# A helical minibinder against an Alteromonadales response regulator

The surface this minibinder covers on its target, a response regulator from Alteromonadales, consists of a helix with exposed hydrophobic side chains and a neighbouring proline-bearing loop. The 73-residue binder lays two helices across it.

Target sequence: MQEINKLKVLVADDSKPSKMLTIILLQSLGCEVSDADDGLEALKITSENTFDLIFLDECMPILKGSDVAEQLCIGEYNGINKDTPKISLTGLVGEDAVNNLYQKGITHHIEKPVTKEVLEHFLKSWREGTLIDHC

Starting binder: SPNLTEAEREKLREKIELALETMAEIREEIEEQERLREAADDEEGREEIQRKIDTLRAELPAHQEAYEYLLSQ

A model of the two together, with the target as the first chain:
């Protein structure tokens, strides 16, 4: 595991097993991970801390992941994560649903189940600047 | 790791236990879905259940990997 310049990431997910899995896989890839149990906590944390990447489970109650992304992208909550990439973690969804995520400020989506290989490829591509942003 | 505080060791143990519980719950859900598939009345219903089983089975390797990472700490 390389320890140079750890990425600081946020994971927001209301499912404890799903959130723990994502956290542990990201930690195994060398990330420094903060977590939130829901969209309101995610907004509070992002008003106080700057992140390199924000991972948002879409299907959170009351405030969906894409709603969080939308609020951050318009500069709410101190604006310190306005431009931080917002990655949606989604179940199987159609093209129209994915396009709606992008319109709300989600820059990338990862289909569940989340795996180390998918996350590793994503992080490598992000660091190399080869990811295609959809916003 | 010999550098972990006692509080950190306890949190690590809790994460290990949750990973084991989660994998057990996934395996139990697979078994329940297999029973429902066997009882299904039509092929469309069986195929839908099989897709759920396949999704559940695909989730296990990631949890196993997280568990192994936790054990290496």

All structures and binding effects here are computed estimates that only experiment could confirm. Each mutant is built on the best design so far, the incumbent, and compared with it. Edits always refer to the binder.

## The loop edge and the hydrophobic ridge

The first mutant is Glu59Ile+Glu65Asp+Tyr69His. In the binder's second helix, Glu59 rests on target Pro113, Glu65 lies near the like-charged Glu117, and Tyr69 covers Ile24, Gln27 and Ser28. One would expect this mutant to bind far more weakly than the incumbent. No reliable complex emerges, and the edits' effects cannot be separated.

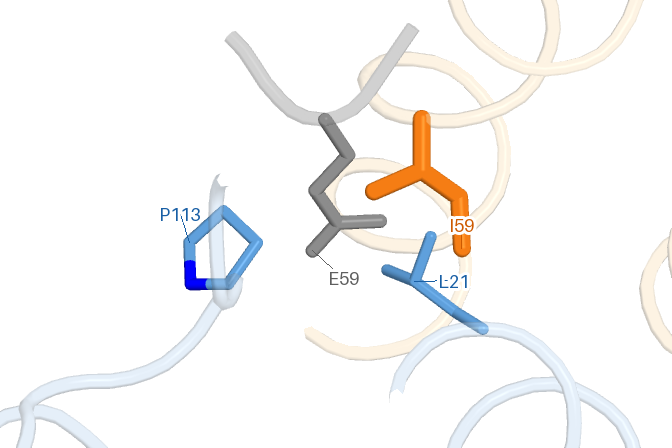
Glu59Ile beside target Leu21 and Pro113, with the old side chain gray, the new one orange and target residues blue. Throughout, dashed lines are the polar contacts of just the one model drawn; some don't hold up in repeat predictions, and the text doesn't count them.

Leu18Met alters a first-helix residue lying against target Lys16 and Met20. In terms of predicted binding, it leaves the binder about on par with the incumbent, and is not kept. Methionine touches the same residues, plausibly because it matches leucine in size and hydrophobicity.

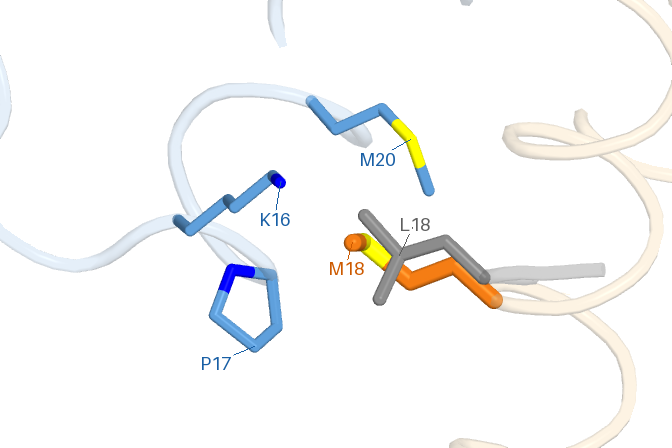
Leu18Met with target Lys16, Pro17 and Met20.

Leu18Val+Ala62Trp+His63Phe shortens that leucine and replaces the second-helix residues touching target Leu21. With these edits, computed affinity falls steeply. The binder finds no dependable placement; tryptophan may crowd the space that alanine occupies, though it is not tested alone.

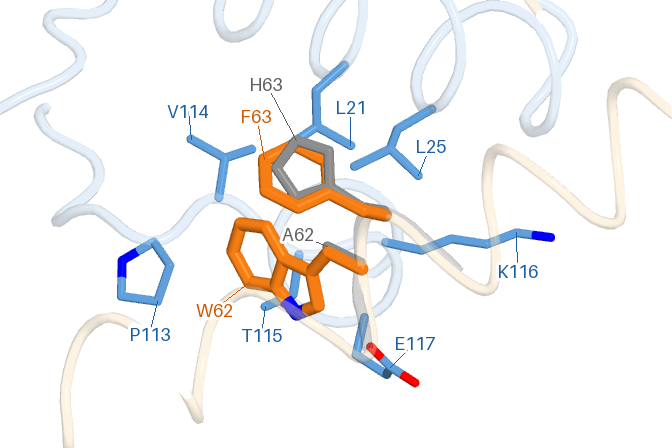
Ala62Trp and His63Phe, overlaid on the earlier pose, near target Leu21 and Pro113 to Glu117.

Lys15His+Leu18Tyr+Leu70Phe puts rings where Lys15 meets target Met20, Leu18 meets Lys16 and Met20, and Leu70 meets Ile24. The predicted change in binding is a large decrease. The bound arrangement becomes uncertain, perhaps because the rings together fit this ridge poorly.

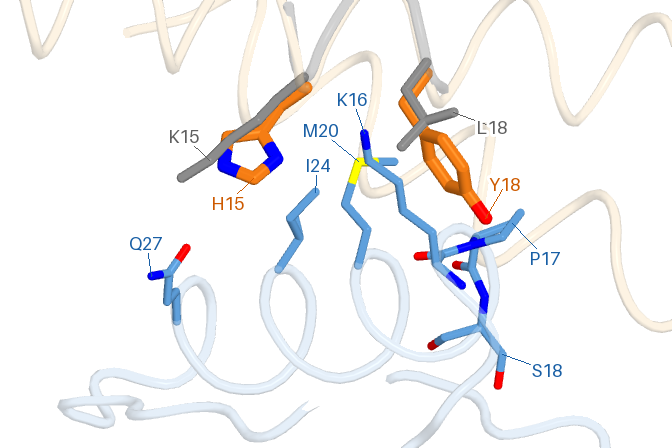
Leu18Tyr and Lys15His, overlaid on the earlier pose, near target Lys16, Met20 and Ile24.

Ala62Ser adds a hydroxyl to the small side chain against target Leu21. Once it is made, the modelled interaction is strengthened, and this mutant becomes the incumbent. Ser62 retains Leu21 and hydrogen-bonds to the backbone of target Val114, while binder Glu65 gains a salt bridge to target Lys116. Serine probably suits the site by satisfying an exposed backbone group with little added bulk.

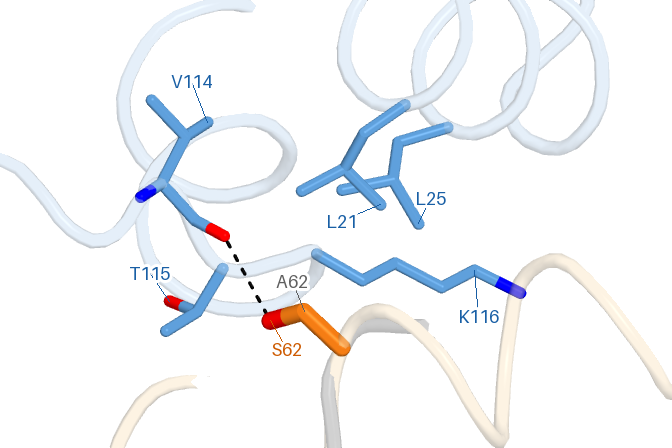
Ala62Ser with target Leu21, Val114 and Lys116.

## Around target Met20 and beyond

Leu18Gln+Ala19Arg+Leu70Trp replaces Leu18, now against target Lys16, Pro17 and Met20; Ala19, which has no lasting partner; and Leu70, on target Ile24. Against the incumbent, predicted binding is much weaker. No clear docking remains to explain why, although both added polarity and added bulk could disturb a hydrophobic patch.

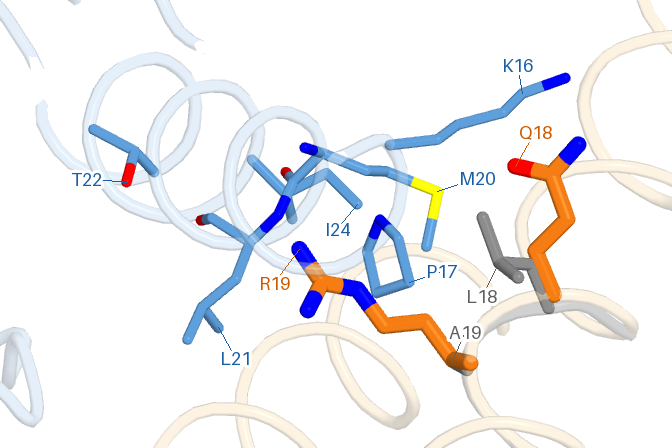
Leu18Gln and Ala19Arg, overlaid on the earlier pose, near target Lys16, Pro17 and Met20.

Lys15Tyr exchanges the flexible lysine on target Met20 for an aromatic ring. One would expect the mutant to bind much more weakly than the incumbent. Its placement on the target is unresolved, so contacts offer no explanation.

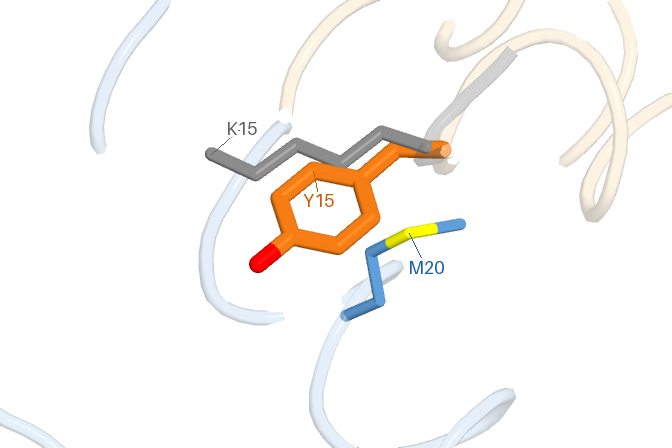
Lys15Tyr, overlaid on the earlier pose, beside target Met20.

Lys15Tyr+Ser62Ala+His63Tyr repeats that edit, removes the hydroxyl bonded to target Val114, and replaces the histidine on target Leu21. In predicted binding, the result is far superior, and it becomes the incumbent. Tyr63 hydrogen-bonds to the backbone of target Pro17 and lies against Pro17, Met20 and Leu21. Tyr15 spans target Met20 and Ile24, binder Ala19 reaches Met20, and Ala62 keeps only Leu21.

Since Lys15Tyr alone does badly and serine earlier outperforms alanine, Tyr63 is the likeliest contributor, its ring covering hydrophobic surface while it bonds to backbone. No mutant isolates it, however, and the tyrosines may cooperate.

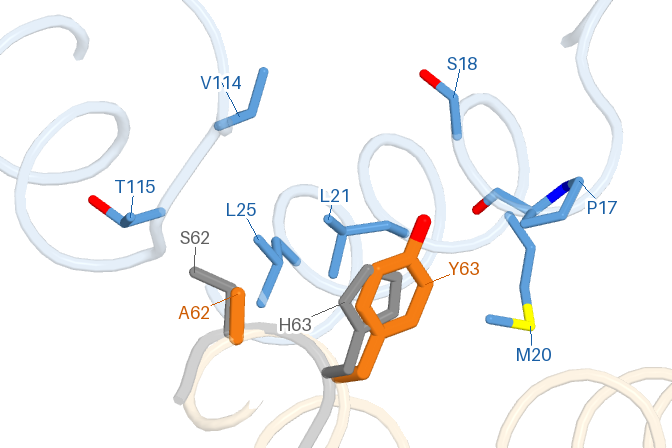
His63Tyr and Ser62Ala with target Pro17, Met20, Leu21 and Val114.

Glu38Ala removes a first-helix charge that has no persistent contact with the target. Computed affinity holds about steady, and Glu38 stays. Alanine finds no partner either, as befits a position outside the interface.

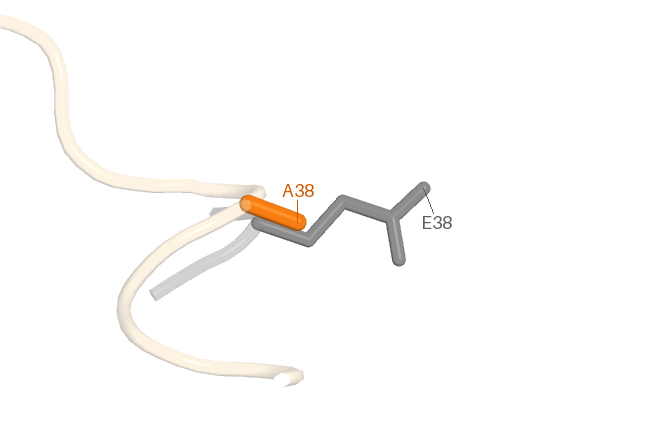
Glu38Ala, with no target residue near enough to draw.

Tyr15Lys+Leu18Tyr+Ala62Asp changes the ring on target Met20 and Ile24, the leucine on Lys16, Pro17 and Met20, and the alanine on Leu21. The expected effect on binding is a sharp decrease. No trustworthy complex forms in the model. Burying a carboxylate beside Leu21 is one possible cost among several.

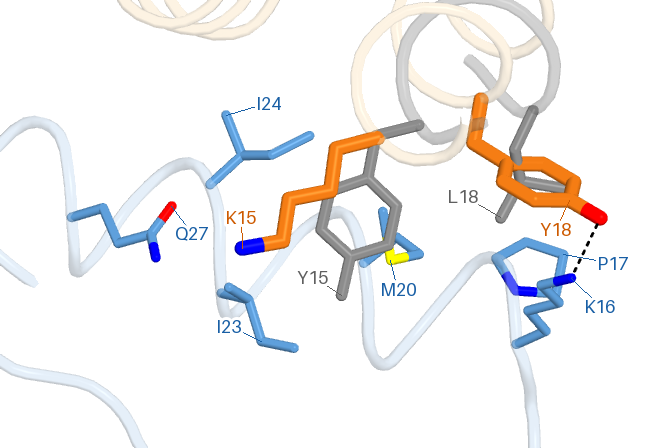
Leu18Tyr and Tyr15Lys with target Lys16, Pro17, Met20 and Ile24.

Ala19Val+Glu59Met+Tyr63Gly alters the alanine on target Met20, the glutamate on Pro113 and the tyrosine bonded to Pro17. Once these edits are made, the predicted interaction is severely undermined. The binder has no settled position. Glycine both removes the ring and tends to loosen helices, but the other edits may share responsibility.

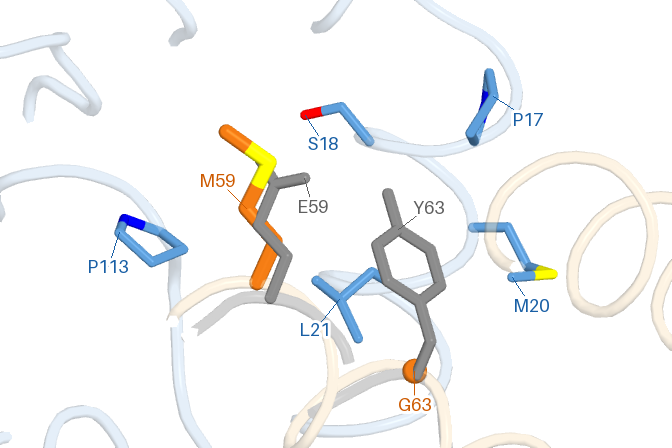
Tyr63Gly and Glu59Met, overlaid on the earlier pose, near target Pro17, Leu21 and Pro113.

## The patch from target Ile24 to Ser28

Tyr69Thr shortens the side chain covering target Ile24, Gln27 and Ser28. Relative to the incumbent, modelled binding is weaker. Thr69 reaches only Ile24, and binder Ala19, Glu59 and Glu65 lose their respective contacts with target Met20, Pro113 and Lys116. The ring therefore seems to help seat the whole binder.

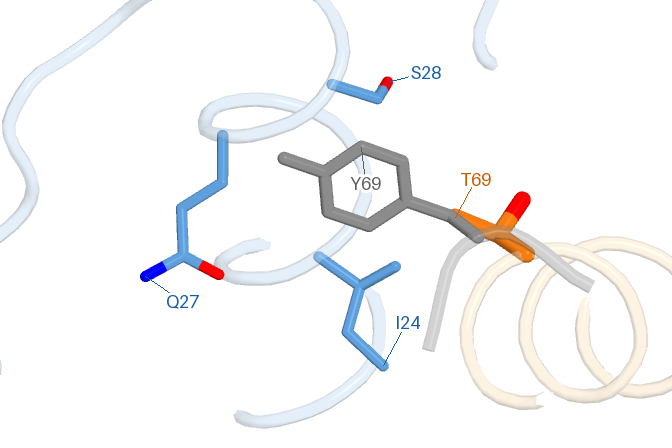
Tyr69Thr with target Ile24, Gln27 and Ser28.

Leu18Lys+Ala66Phe+Tyr69Glu puts charges in place of that tyrosine and the leucine on target Lys16, Pro17 and Met20, and enlarges the alanine facing Ile24. One would expect far weaker binding than the incumbent's. The model gives no credible geometry; charge on hydrophobic surface and crowding at Ile24 are both plausible causes.

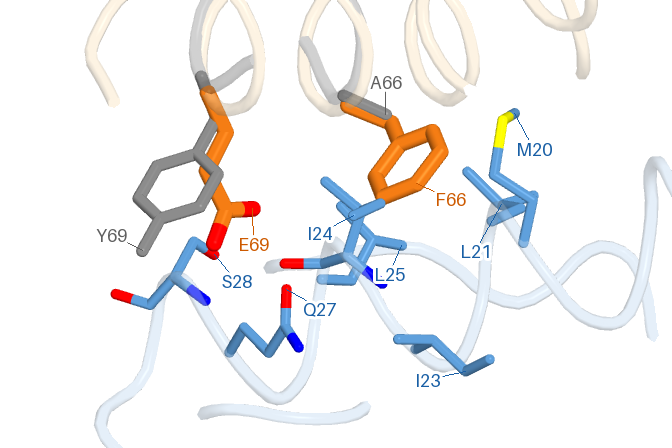
Ala66Phe and Tyr69Glu, overlaid on the earlier pose, near target Leu21, Ile24 and Ser28.

Ala58Gly+Ala62Glu+Tyr69Phe changes the alanines on target Pro113 and Leu21 and strips the hydroxyl from the ring over Ile24, Gln27 and Ser28. In predicted binding, this makes the binder far inferior to the incumbent. With no well-defined complex and the edits combined, the result cannot show whether that hydroxyl matters.

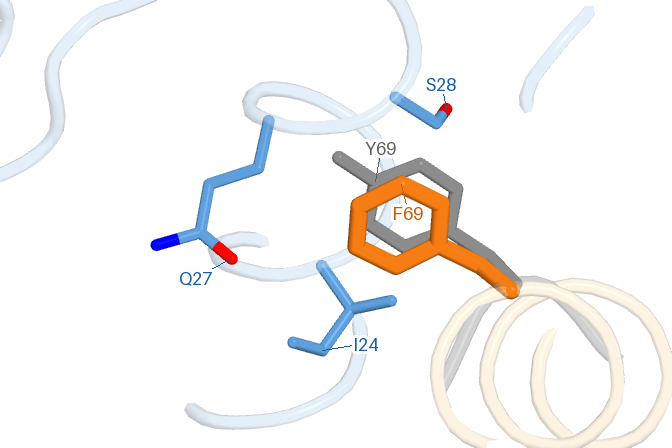
Tyr69Phe, overlaid on the earlier pose, near target Ile24, Gln27 and Ser28.

## Between target Pro17 and the Pro113 loop

Thr22Ser+Ala58Ile+Ala62Ser edits residues touching target Pro17, Pro113 and Leu21, respectively. Through these edits predicted affinity rises, and the mutant becomes the incumbent. Ser62 regains its hydrogen bond to the Val114 backbone, and binder Ile58 and Thr55 both rest on Pro113. Binder Ser22 only grazes Pro17, and Ala19 largely withdraws from Met20. A firmer hold on the loop probably outweighs these losses, consistent with the earlier Ala62Ser result, though each edit's share is unknown.

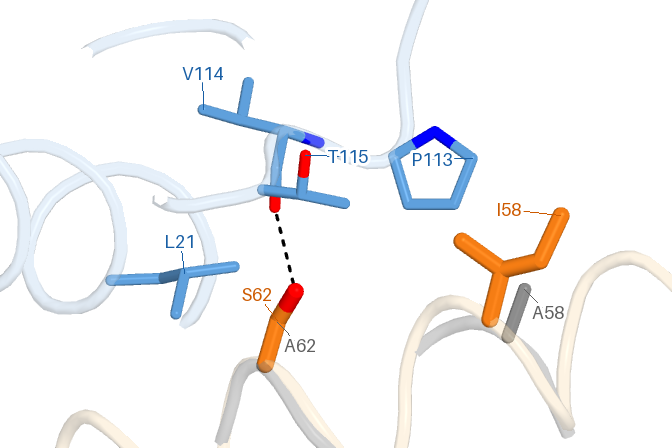
Ala62Ser and Ala58Ile with target Leu21, Pro113 and Val114.

Ser62Phe replaces the serine that touches target Leu21 and bonds to Val114. The computed change in binding is a large decrease. Phe62 gives up both interactions for target Pro113 and Thr115, while binder Thr55, Ile58 and Glu59 all lose Pro113. The ring appears to wedge the helix away from the loop.

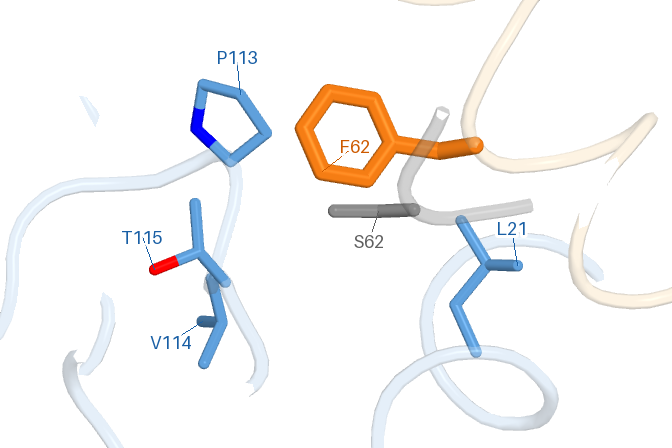
Ser62Phe with target Leu21, Pro113, Val114 and Thr115.

Leu18Asp places a short acidic side chain where leucine covers target Lys16, Pro17 and Met20. Once it is made, the modelled interaction is greatly weakened. Asp18 merely brushes Met20 and forms no salt bridge with Lys16. Since methionine is tolerated here, the site apparently needs hydrophobic reach despite the nearby positive charge.

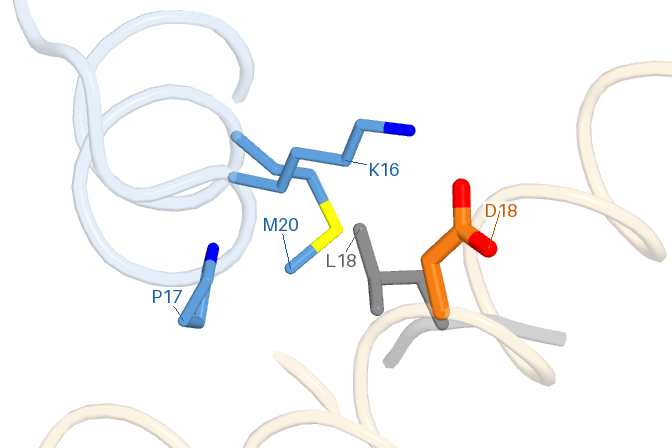
Leu18Asp with target Lys16, Pro17 and Met20.

Ala19Ser+Glu65Tyr+Ala66Ile changes an alanine grazing target Met20, the glutamate paired with Lys116 and the alanine on Ile24. Against the incumbent, predicted binding is far weaker, and the binder shifts. Tyr65 meets target Leu21, Pro113 and Thr115 and bonds to the Lys116 backbone, Ile66 moves onto Pro17, Ser18 and Leu21, and Ser19 skims Pro17. Although other contacts also form, binder Tyr15 loses Ile24, Leu18 loses Met20 and Thr55 loses Pro113. The added bulk may force a less complementary fit.

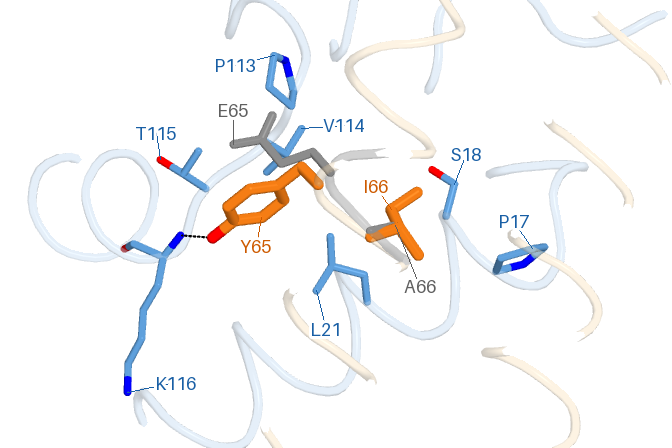
Glu65Tyr and Ala66Ile, with the old binder overlaid on the new pose, near target Pro17, Leu21, Pro113 and Lys116.

## The interface as a whole

The best design is the Thr22Ser+Ala58Ile+Ala62Ser mutant, which inherits Lys15Tyr+His63Tyr and is predicted to bind far better than the starting binder.

Final sequence: SPNLTEAEREKLREYIELALESMAEIREEIEEQERLREAADDEEGREEIQRKIDTLRIELPSYQEAYEYLLSQ

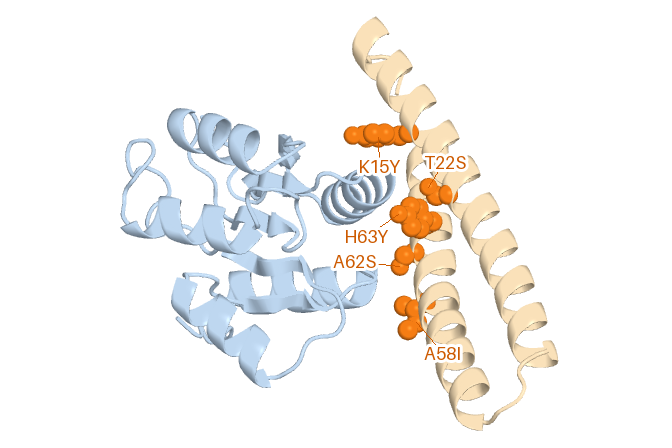
The final complex, with the target pale blue, the binder pale orange and side chains that differ from the start as orange spheres.

Along the target helix, the predictions favor hydrophobic cover from Pro17 to Ile24. Binder position 18 takes leucine or methionine, Tyr63 combines ring packing with hydrogen bonds to the backbone of target Pro17 and Ser18, and Tyr69 extends the cover to Gln27 and Ser28. Binder Ala66 and Leu70 also meet Ile24. Tyr15 spans Met20 and Ile24, but appears in favored designs only alongside Tyr63.

At the loop, they favor a small hydrogen-bonding serine at binder position 62, facing the Val114 backbone. Binder Thr55, Ile58 and Glu59 gather around target Pro113, and Glu65 pairs with Lys116, though these roles are not tested singly.

The clearest things to avoid are an acid at binder position 18, a bulky ring at 62 and a short side chain at 69. Combined edits also caution, less firmly, against charge at 62, bulk at 66 and losing the ring at 63.